Side-chain changes in a minibinder for an archaeal PUA-like domain protein

The target is an archaeal rRNA small subunit methyltransferase F RNA-binding PUA-like domain-containing protein, or possibly one domain of it: MPNSRNKAKKYLEERFGVETKELTLKEISGDFWLTSSEESNLEFETEGIRAVRVMDIGLKPTTYLLQLLDDEISRNVIEVNEKEMKTLEEGGMIQRTMGKKGYIALKFQGRVIGCGLYKDELVSSRIPEGRMKELVDSF

The starting design is a 67-residue minibinder: MKRNSLLFRPIYVKSLKNRFKYKDIVKDLRSGKISLEEALEKLKEIVKEEGLQESEAVKSMREVAKQ

Predicted complex (target, then binder):
């Protein structure tokens, strides 16, 4: 029987087109953390990053995971321009036609900047508001 | 043998500006554009600004270099 870790890896492969064979995901307090090799036998008290959250409605990638994966993301990723970035920062939505609803990766000027949400031909940012402002100010 | 972003323990970099710098350092080290010594030197400013433990940052970067 596949476990929750297998579901997280399958989600990343199917939704974002990334290879997960070499990723080490450890479940800590219900979420999945990206860490180094399979030798880790401890709860998450060592450095690493939260990678996949378990939400009531399903799995959600963290913005940091998407930023680290960057060019390895080949599905459900869109490039946004400066005007669209401003709209997203203000809490607005931009028009897109994509496939299946759900979380997506947002790219700006060739870099994956974080997580978005696609639903009903609209895209919104799932990047925390303060981080969106930081992003707009850094470009 | 694989050349990808997969098998290392990332450090937690809080500021987005430093995240992009950190990712660029990892990419440059993995591609051979810079040596491990150069990568560690570039990482020092990030470590200081983020308040990170230098030993953990060094350990993480050594894992990148082994790939």
């Amino acid at each position: 029987m596949p476990n929750s870790r297998n579901k997280a890896k399958k989600y990343l492969e199917e939704r974002f087109g990334v290879e997960t064979k070499e990723l080490t995901l450890k479940e800590i307090s219900g979420d999945f953390w990206l860490t180094s090799s399979e030798e880790s036998n401890l709860e998450f008290e060592t450095e690493g990053i939260r990678a996949v959250r378990v939400m009531d409605i399903g799995l959600k990638p963290t913005t940091y995971l998407l930023q680290l994966l960057d060019d390895e993301i080949s599905r459900n990723v869109i490039e946004v321009n400066e005007k669209e970035m401003k709209t997203l920062e203000e809490g607005g939505m931009i028009q897109r036609t994509m496939g299946k609803k759900g979380y997506i990766a947002l790219k700006f000027q060739g870099r994956v900047i974080g997580c978005g949400l696609y639903k009903d031909e609209l895209v919104s940012s799932r990047i925390p508001e303060g981080r969106m402002k930081e992003l707009v100010d850094s470009f | 043998m694989k050349r990808n972003s997969l098998l290392f323990r990332p450090i937690y970099v809080k500021s987005l500006k430093n995240r992009f710098k950190y990712k660029d350092i990892v990419k440059d080290l993995r591609s051979g554009k810079i040596s491990l010594e150069e990568a560690l030197e570039k990482l020092k400013e990030i470590v200081k600004e983020e308040g990170l433990q230098e030993s953990e940052a060094v350990k993480s970067m050594r894992e990148v270099a082994k790939q």

The target's site combines a nonpolar surface (L34, I49, Y64, L68), a neighbouring patch around R111, R131 and L135, and an acidic loop spanning E43 to G48. The binder meets it mainly with its opening loop and first helix. All structures and binding effects here are computed, not measured. Each step alters the current lead, the best design so far.

Step 1 is L16->M in the binder's first helix, where leucine rests against target R131, E134 and L135. The predicted effect on binding is favorable, and this variant becomes the current lead. Methionine keeps the same partners and the backbone hydrogen bond to E134, so the contacts do not explain the gain; its flexible chain may simply fit better.

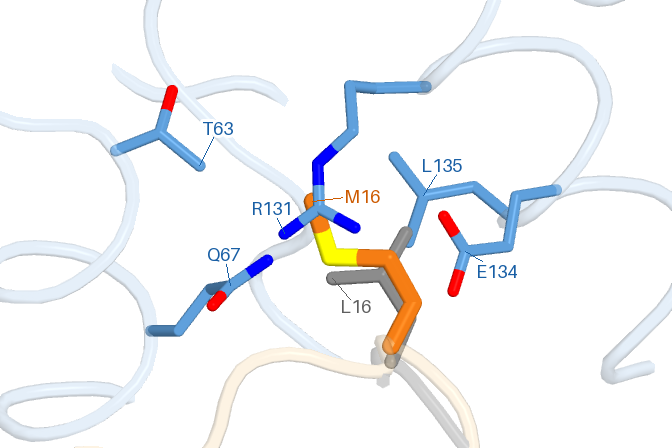
L16->M beside target R131, E134 and L135, with the old side chain gray, the new one orange and target residues blue. Here and below, any dashes link polar atoms that lie close in one sampled model; only those that persist from model to model count as bonds in the text.

Step 2, R19->P, replaces a first-helix arginine that lies against target Y64 and hydrogen-bonds to Q67. Here predicted binding falls sharply. Proline only grazes the target, and the binder shifts. Proline cannot donate that hydrogen bond and probably distorts the helix too.

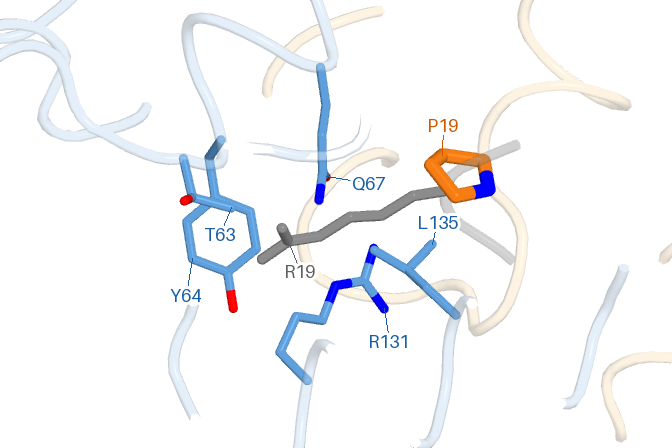
R19->P near target Y64, Q67 and R131.

Step 3 is K14->Q + M16->D. The backbone of loop residue K14 bonds to target R131, while M16 touches R131, E134 and L135. Built into the current lead, the pair loosens modelled binding. Q14 keeps its bond, and D16 gains a salt bridge to target R131 and a hydrogen bond to Q67. Placing a charge beside nonpolar L135 and acidic E134 may outweigh those gains.

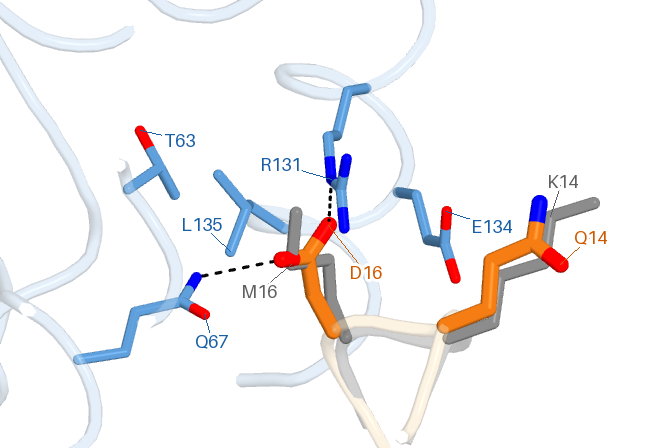
K14->Q + M16->D near target Q67, R131, E134 and L135.

Step 4 is P10->L + E63->L. The loop proline nestles among target L34, I49 and L68, and the third-helix glutamate hydrogen-bonds to target S36. On evaluation, the pair badly hurts predicted binding. No reliable binding arrangement emerges. Losing proline's rigidity is a plausible cause, but the two effects cannot be separated.

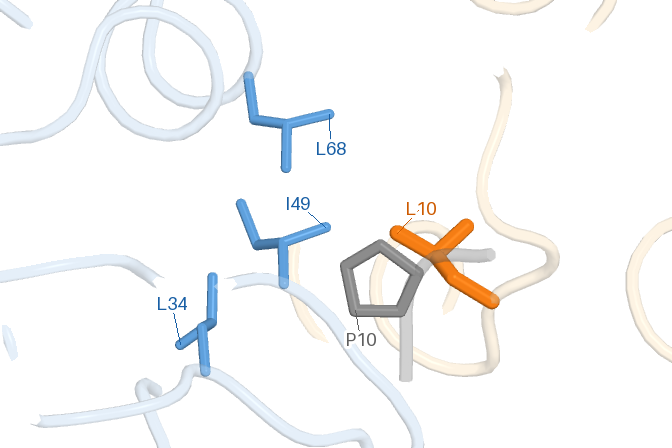
P10->L among target L34, I49 and L68.

Step 5, F20->V, removes a first-helix ring that touches target R111, L135 and F139. The computed effect on binding is strongly unfavorable, and the binder's placement becomes uncertain. Valine is probably too short to fill this patch, and it also suits helices less well.

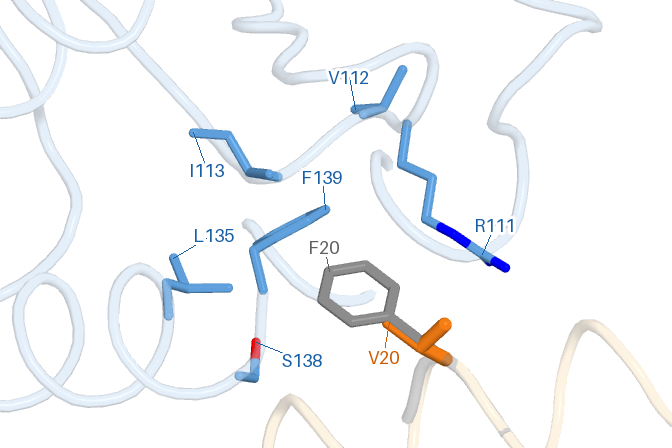
F20->V, laid onto the earlier design's pose, near target R111, I113, L135 and F139.

Step 6 is L7->A + R9->E in the opening loop. L7 touches target E22, while R9 lies along target T35, S36, E47 and G48, hydrogen-bonding to S36 and the T46 backbone. Here expected binding drops steeply. A7 still reaches E22, but E9 touches only S36. The target's acidic loop plausibly repels glutamate, though the alanine may contribute.

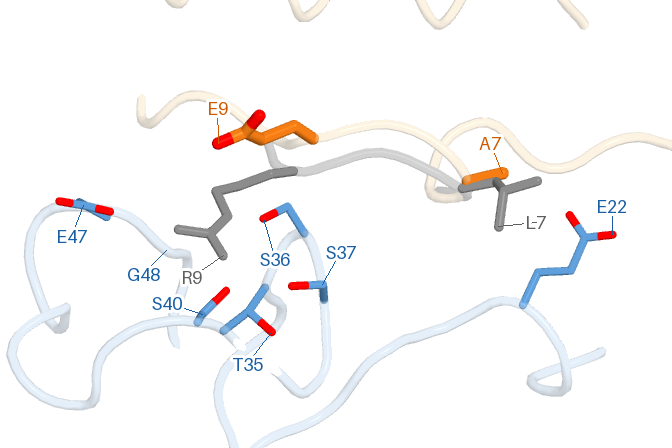
L7->A + R9->E near target E22, T35, S36 and E47.

Step 7, R19->H, returns to the arginine that meets target Y64 and Q67. In the current lead, this change greatly weakens predicted binding, leaving no dependable pose. Histidine probably lacks the reach to serve both partners as arginine does.

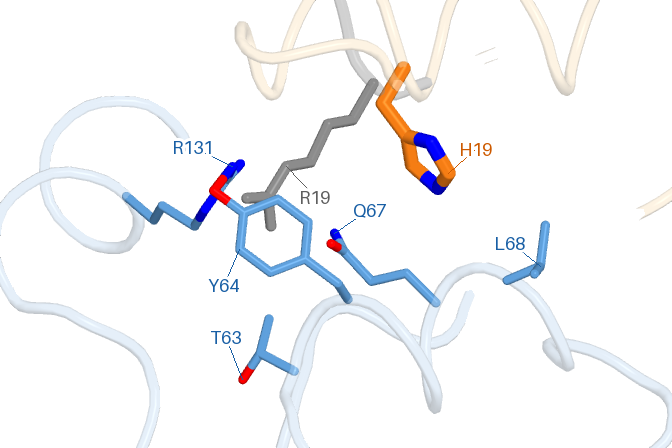
R19->H beside target Y64, Q67 and R131.

Step 8, L6->K, alters a loop leucine surrounded by target L23, L34, L68 and L69. The change hurts computed binding severely. Lysine finds no lasting contact, and binder P10 loses target I49 and L68. A charge apparently cannot settle among these leucines, and the neighbouring loop suffers with it.

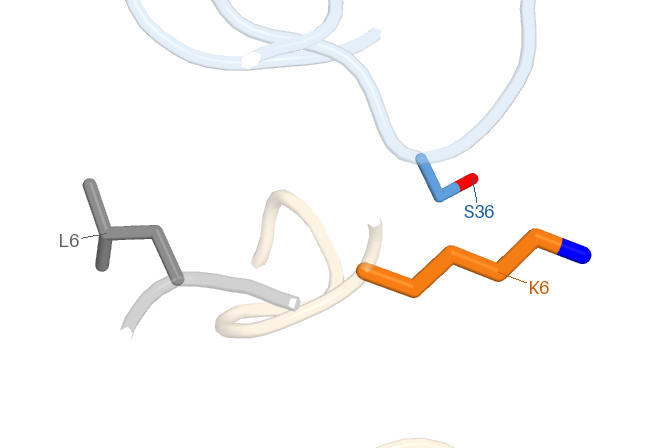
L6->K, with the old binder laid onto the new pose and target S36 drawn.

Step 9, M16->W, puts a double ring where methionine meets target R131, E134 and L135. The predicted effect on binding is very unfavorable. Tryptophan reaches target T63 and I127 but loses E134, backbone hydrogen bond included. Its bulk may push the start of the helix out of position.

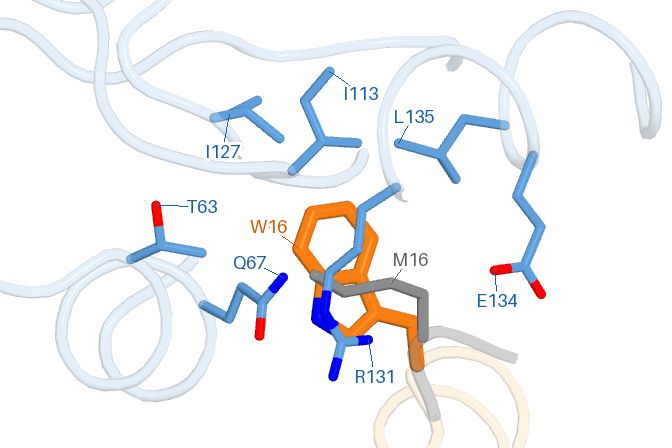
M16->W among target T63, I127, R131, E134 and L135.

Step 10, R9->Y + M16->Y, replaces the arginine bonded to target S36 and T46 and the methionine against target R131, E134 and L135. Here modelled binding is much lower. The binder shifts and Y9 has no stable partner, although Y16 keeps the backbone bond to E134. Either ring could be too large for its site.

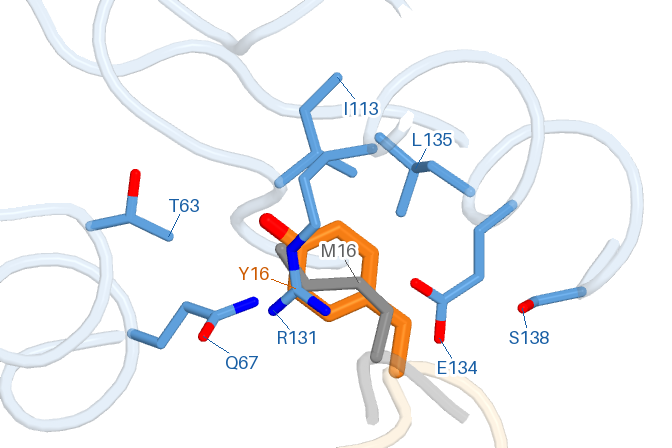
M16->Y near target T63, R131, E134 and L135.

Step 11, V13->K, changes a loop residue whose backbone hydrogen-bonds to target Y64. Placed in the current lead, lysine greatly loosens predicted binding, and no trustworthy pose remains. A backbone contact alone does not explain this; valine's branching may help hold the loop extended.

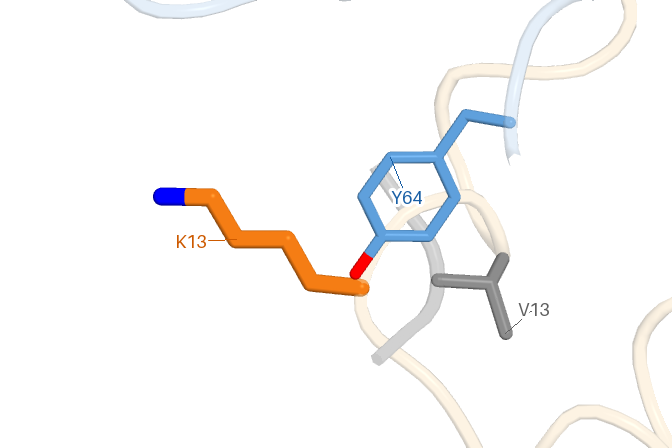
V13->K beside target Y64.

Step 12 is R9->H + Q53->K. R9 bonds to target S36 and T46, while Q53, in a later loop, has no steady partner. The pair helps predicted binding, and both changes join M16 in the current lead. H9 hydrogen-bonds to target T35, T46 and the T46 and G48 backbones, and newly touches N41 and F44. K53 forms a salt bridge with target E45. A compact polar ring and a complementary charge both seem suited to this acidic loop, but neither earns sole credit.

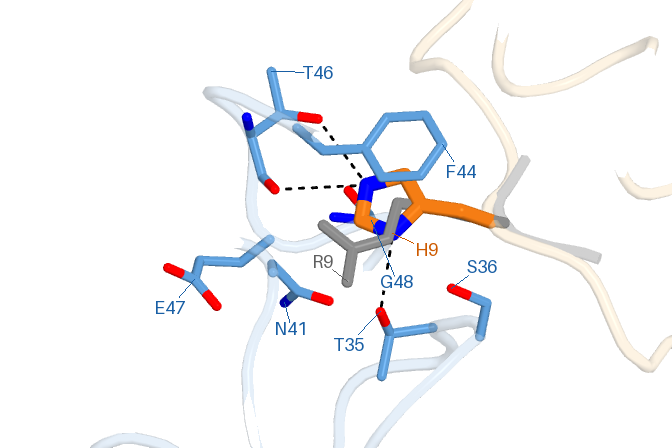
R9->H among target T35, N41, F44, T46 and G48.

Step 13 is I11->Q + D24->K. The backbone of loop residue I11 bonds to target Y64, and first-helix D24 forms a salt bridge with target R111. The expected effect on binding is strongly unfavorable, with no convincing placement of the binder. Repulsion between lysine and R111 is a likely factor, though glutamine may also unsettle the loop.

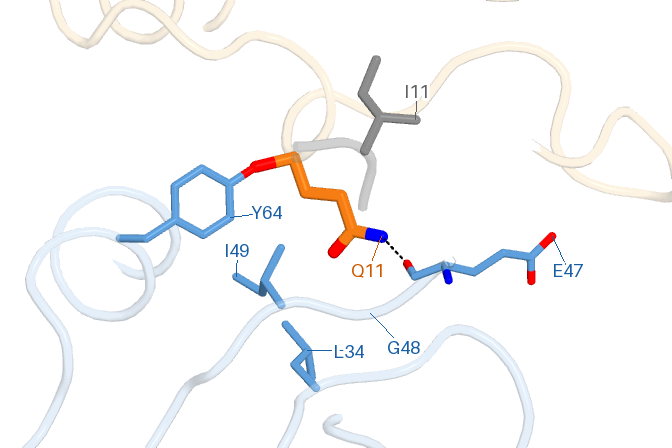
I11->Q near target L34, I49 and Y64.

Step 14 is H9->Y + I11->L. Histidine bonds to target T35, T46 and G48, and the isoleucine backbone to target Y64. Here predicted binding falls a long way. L11 keeps its bond, but Y9 touches only target S36, and binder E56 loses target F44 and E45. Tyrosine probably cannot fit where histidine does.

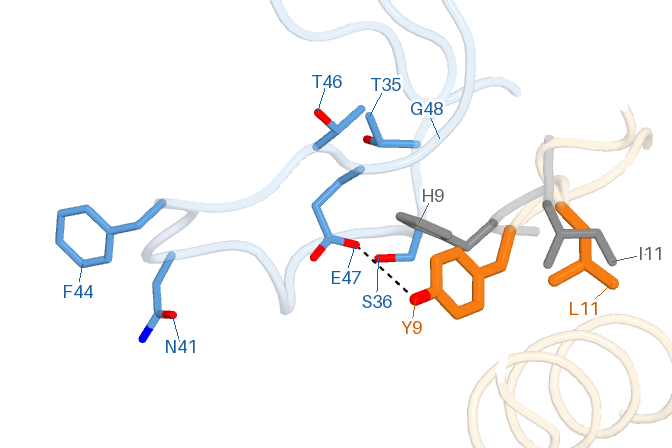
H9->Y + I11->L with target T35, S36, F44 and T46.

Step 15 is L7->F + E56->I. L7 touches target E22, while third-helix E56 rests on target F44 and E45 and bonds to the E45 backbone. Added to the current lead, the pair weakens computed binding. Both new residues keep those neighbours, but the hydrogen bond disappears. That bond may be worth more than relieving the repulsion between glutamates, although F7 could share the blame.

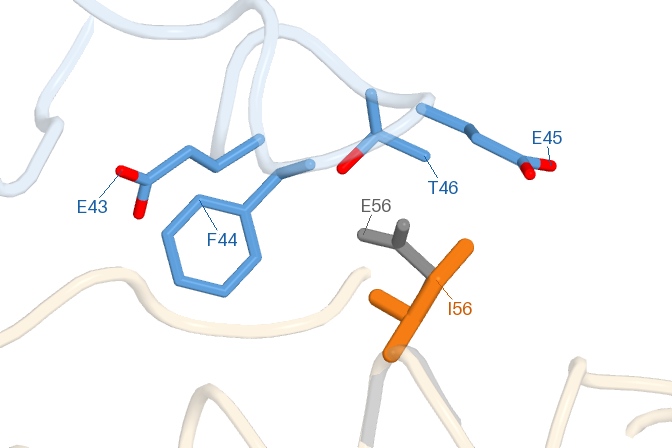
E56->I beside target F44 and E45.

Step 16, R19->Q + K53->M, replaces the arginine at target Y64 and Q67 and the lysine paired with target E45. Together they badly hurt modelled binding, and the pose becomes unreliable. Methionine cannot form the salt bridge, and glutamine may be too short, consistent with the other replacements of R19.

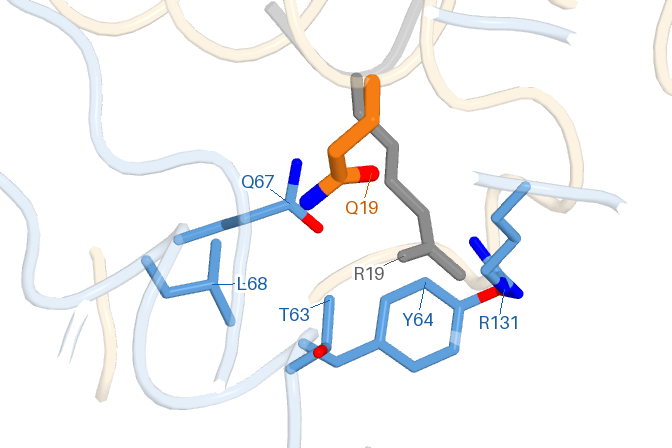
R19->Q near target Y64, Q67 and R131.

Step 17, H9->M, changes only the histidine bonded to target T35, T46 and G48. The predicted effect on binding is heavily unfavorable. Methionine occupies much the same place without those hydrogen bonds, and binder K53 loses target E45. Filling the space seems insufficient without polar groups.

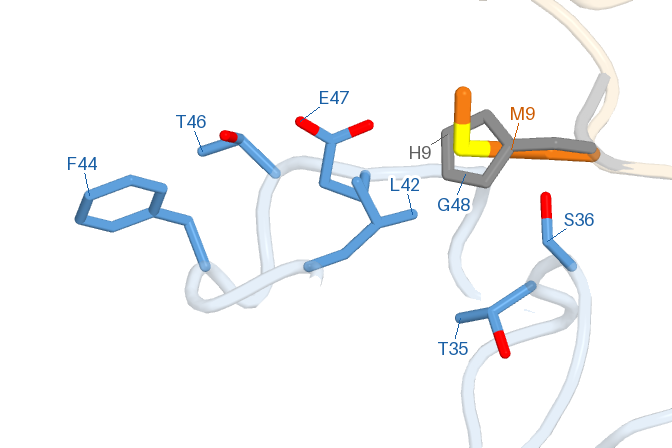
H9->M among target T35, S36, E47 and G48.

Step 18 is V13->I + K23->I. The valine backbone bonds to target Y64, and first-helix K23 lies against target L68 and D70. Here predicted binding holds about steady, so the current lead stays. I13 keeps the bond, and I23 touches target Q67 and L68, while binder K27 switches its salt bridge from target D71 to D70. Isoleucine likely preserves both valine's branching and lysine's nonpolar contact.

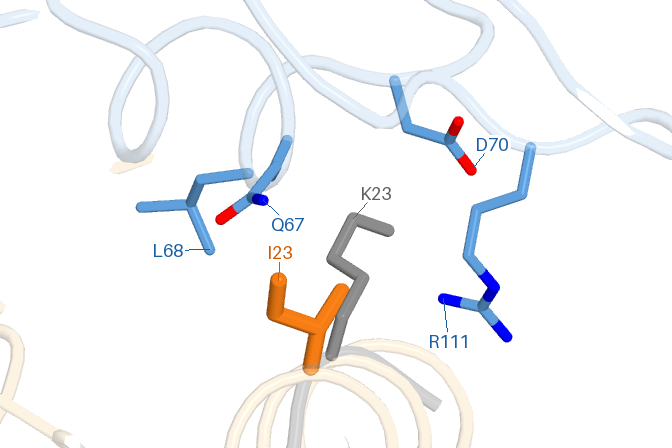
K23->I near target Q67, L68 and D70.

The best design overall comes from step 12, carries L16->M + R9->H + Q53->K, and ranks far above the start, with a confidently predicted interface: MKRNSLLFHPIYVKSMKNRFKYKDIVKDLRSGKISLEEALEKLKEIVKEEGLKESEAVKSMREVAKQ

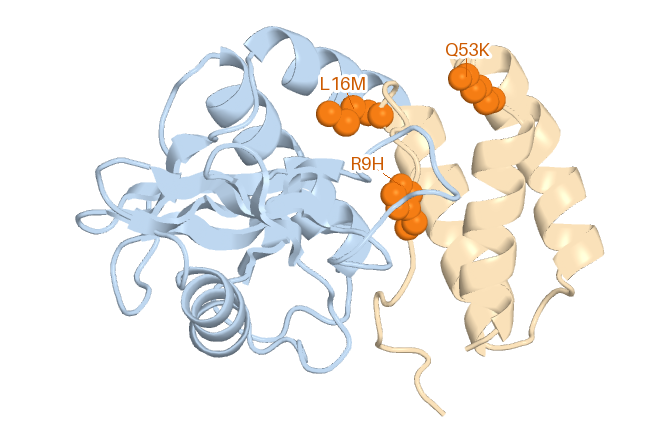
The whole final complex, with the target pale blue, the binder pale orange and side chains that differ from the start as orange spheres.

For this target, the predictions favor an opening loop with nonpolar L6 and P10 on the target's leucine-rich surface, and branched nonpolar residues at 11 and 13 whose backbones bond to target Y64. At the target's acidic loop they favor a compact hydrogen-bonding histidine at binder position 9 together with lysine at 53, probably supported by E56. In the first helix they favor flexible, nonpolar M16, long R19, aromatic F20 and probably acidic D24 opposite target R111, while position 23 appears to accept isoleucine as well as lysine.

They disfavor lysine at 6 or 13, a small side chain at 20, large rings or aspartate at 16, glutamate, tyrosine or methionine at 9, and every tested replacement of R19. Preferences seen only in paired changes are the less certain ones.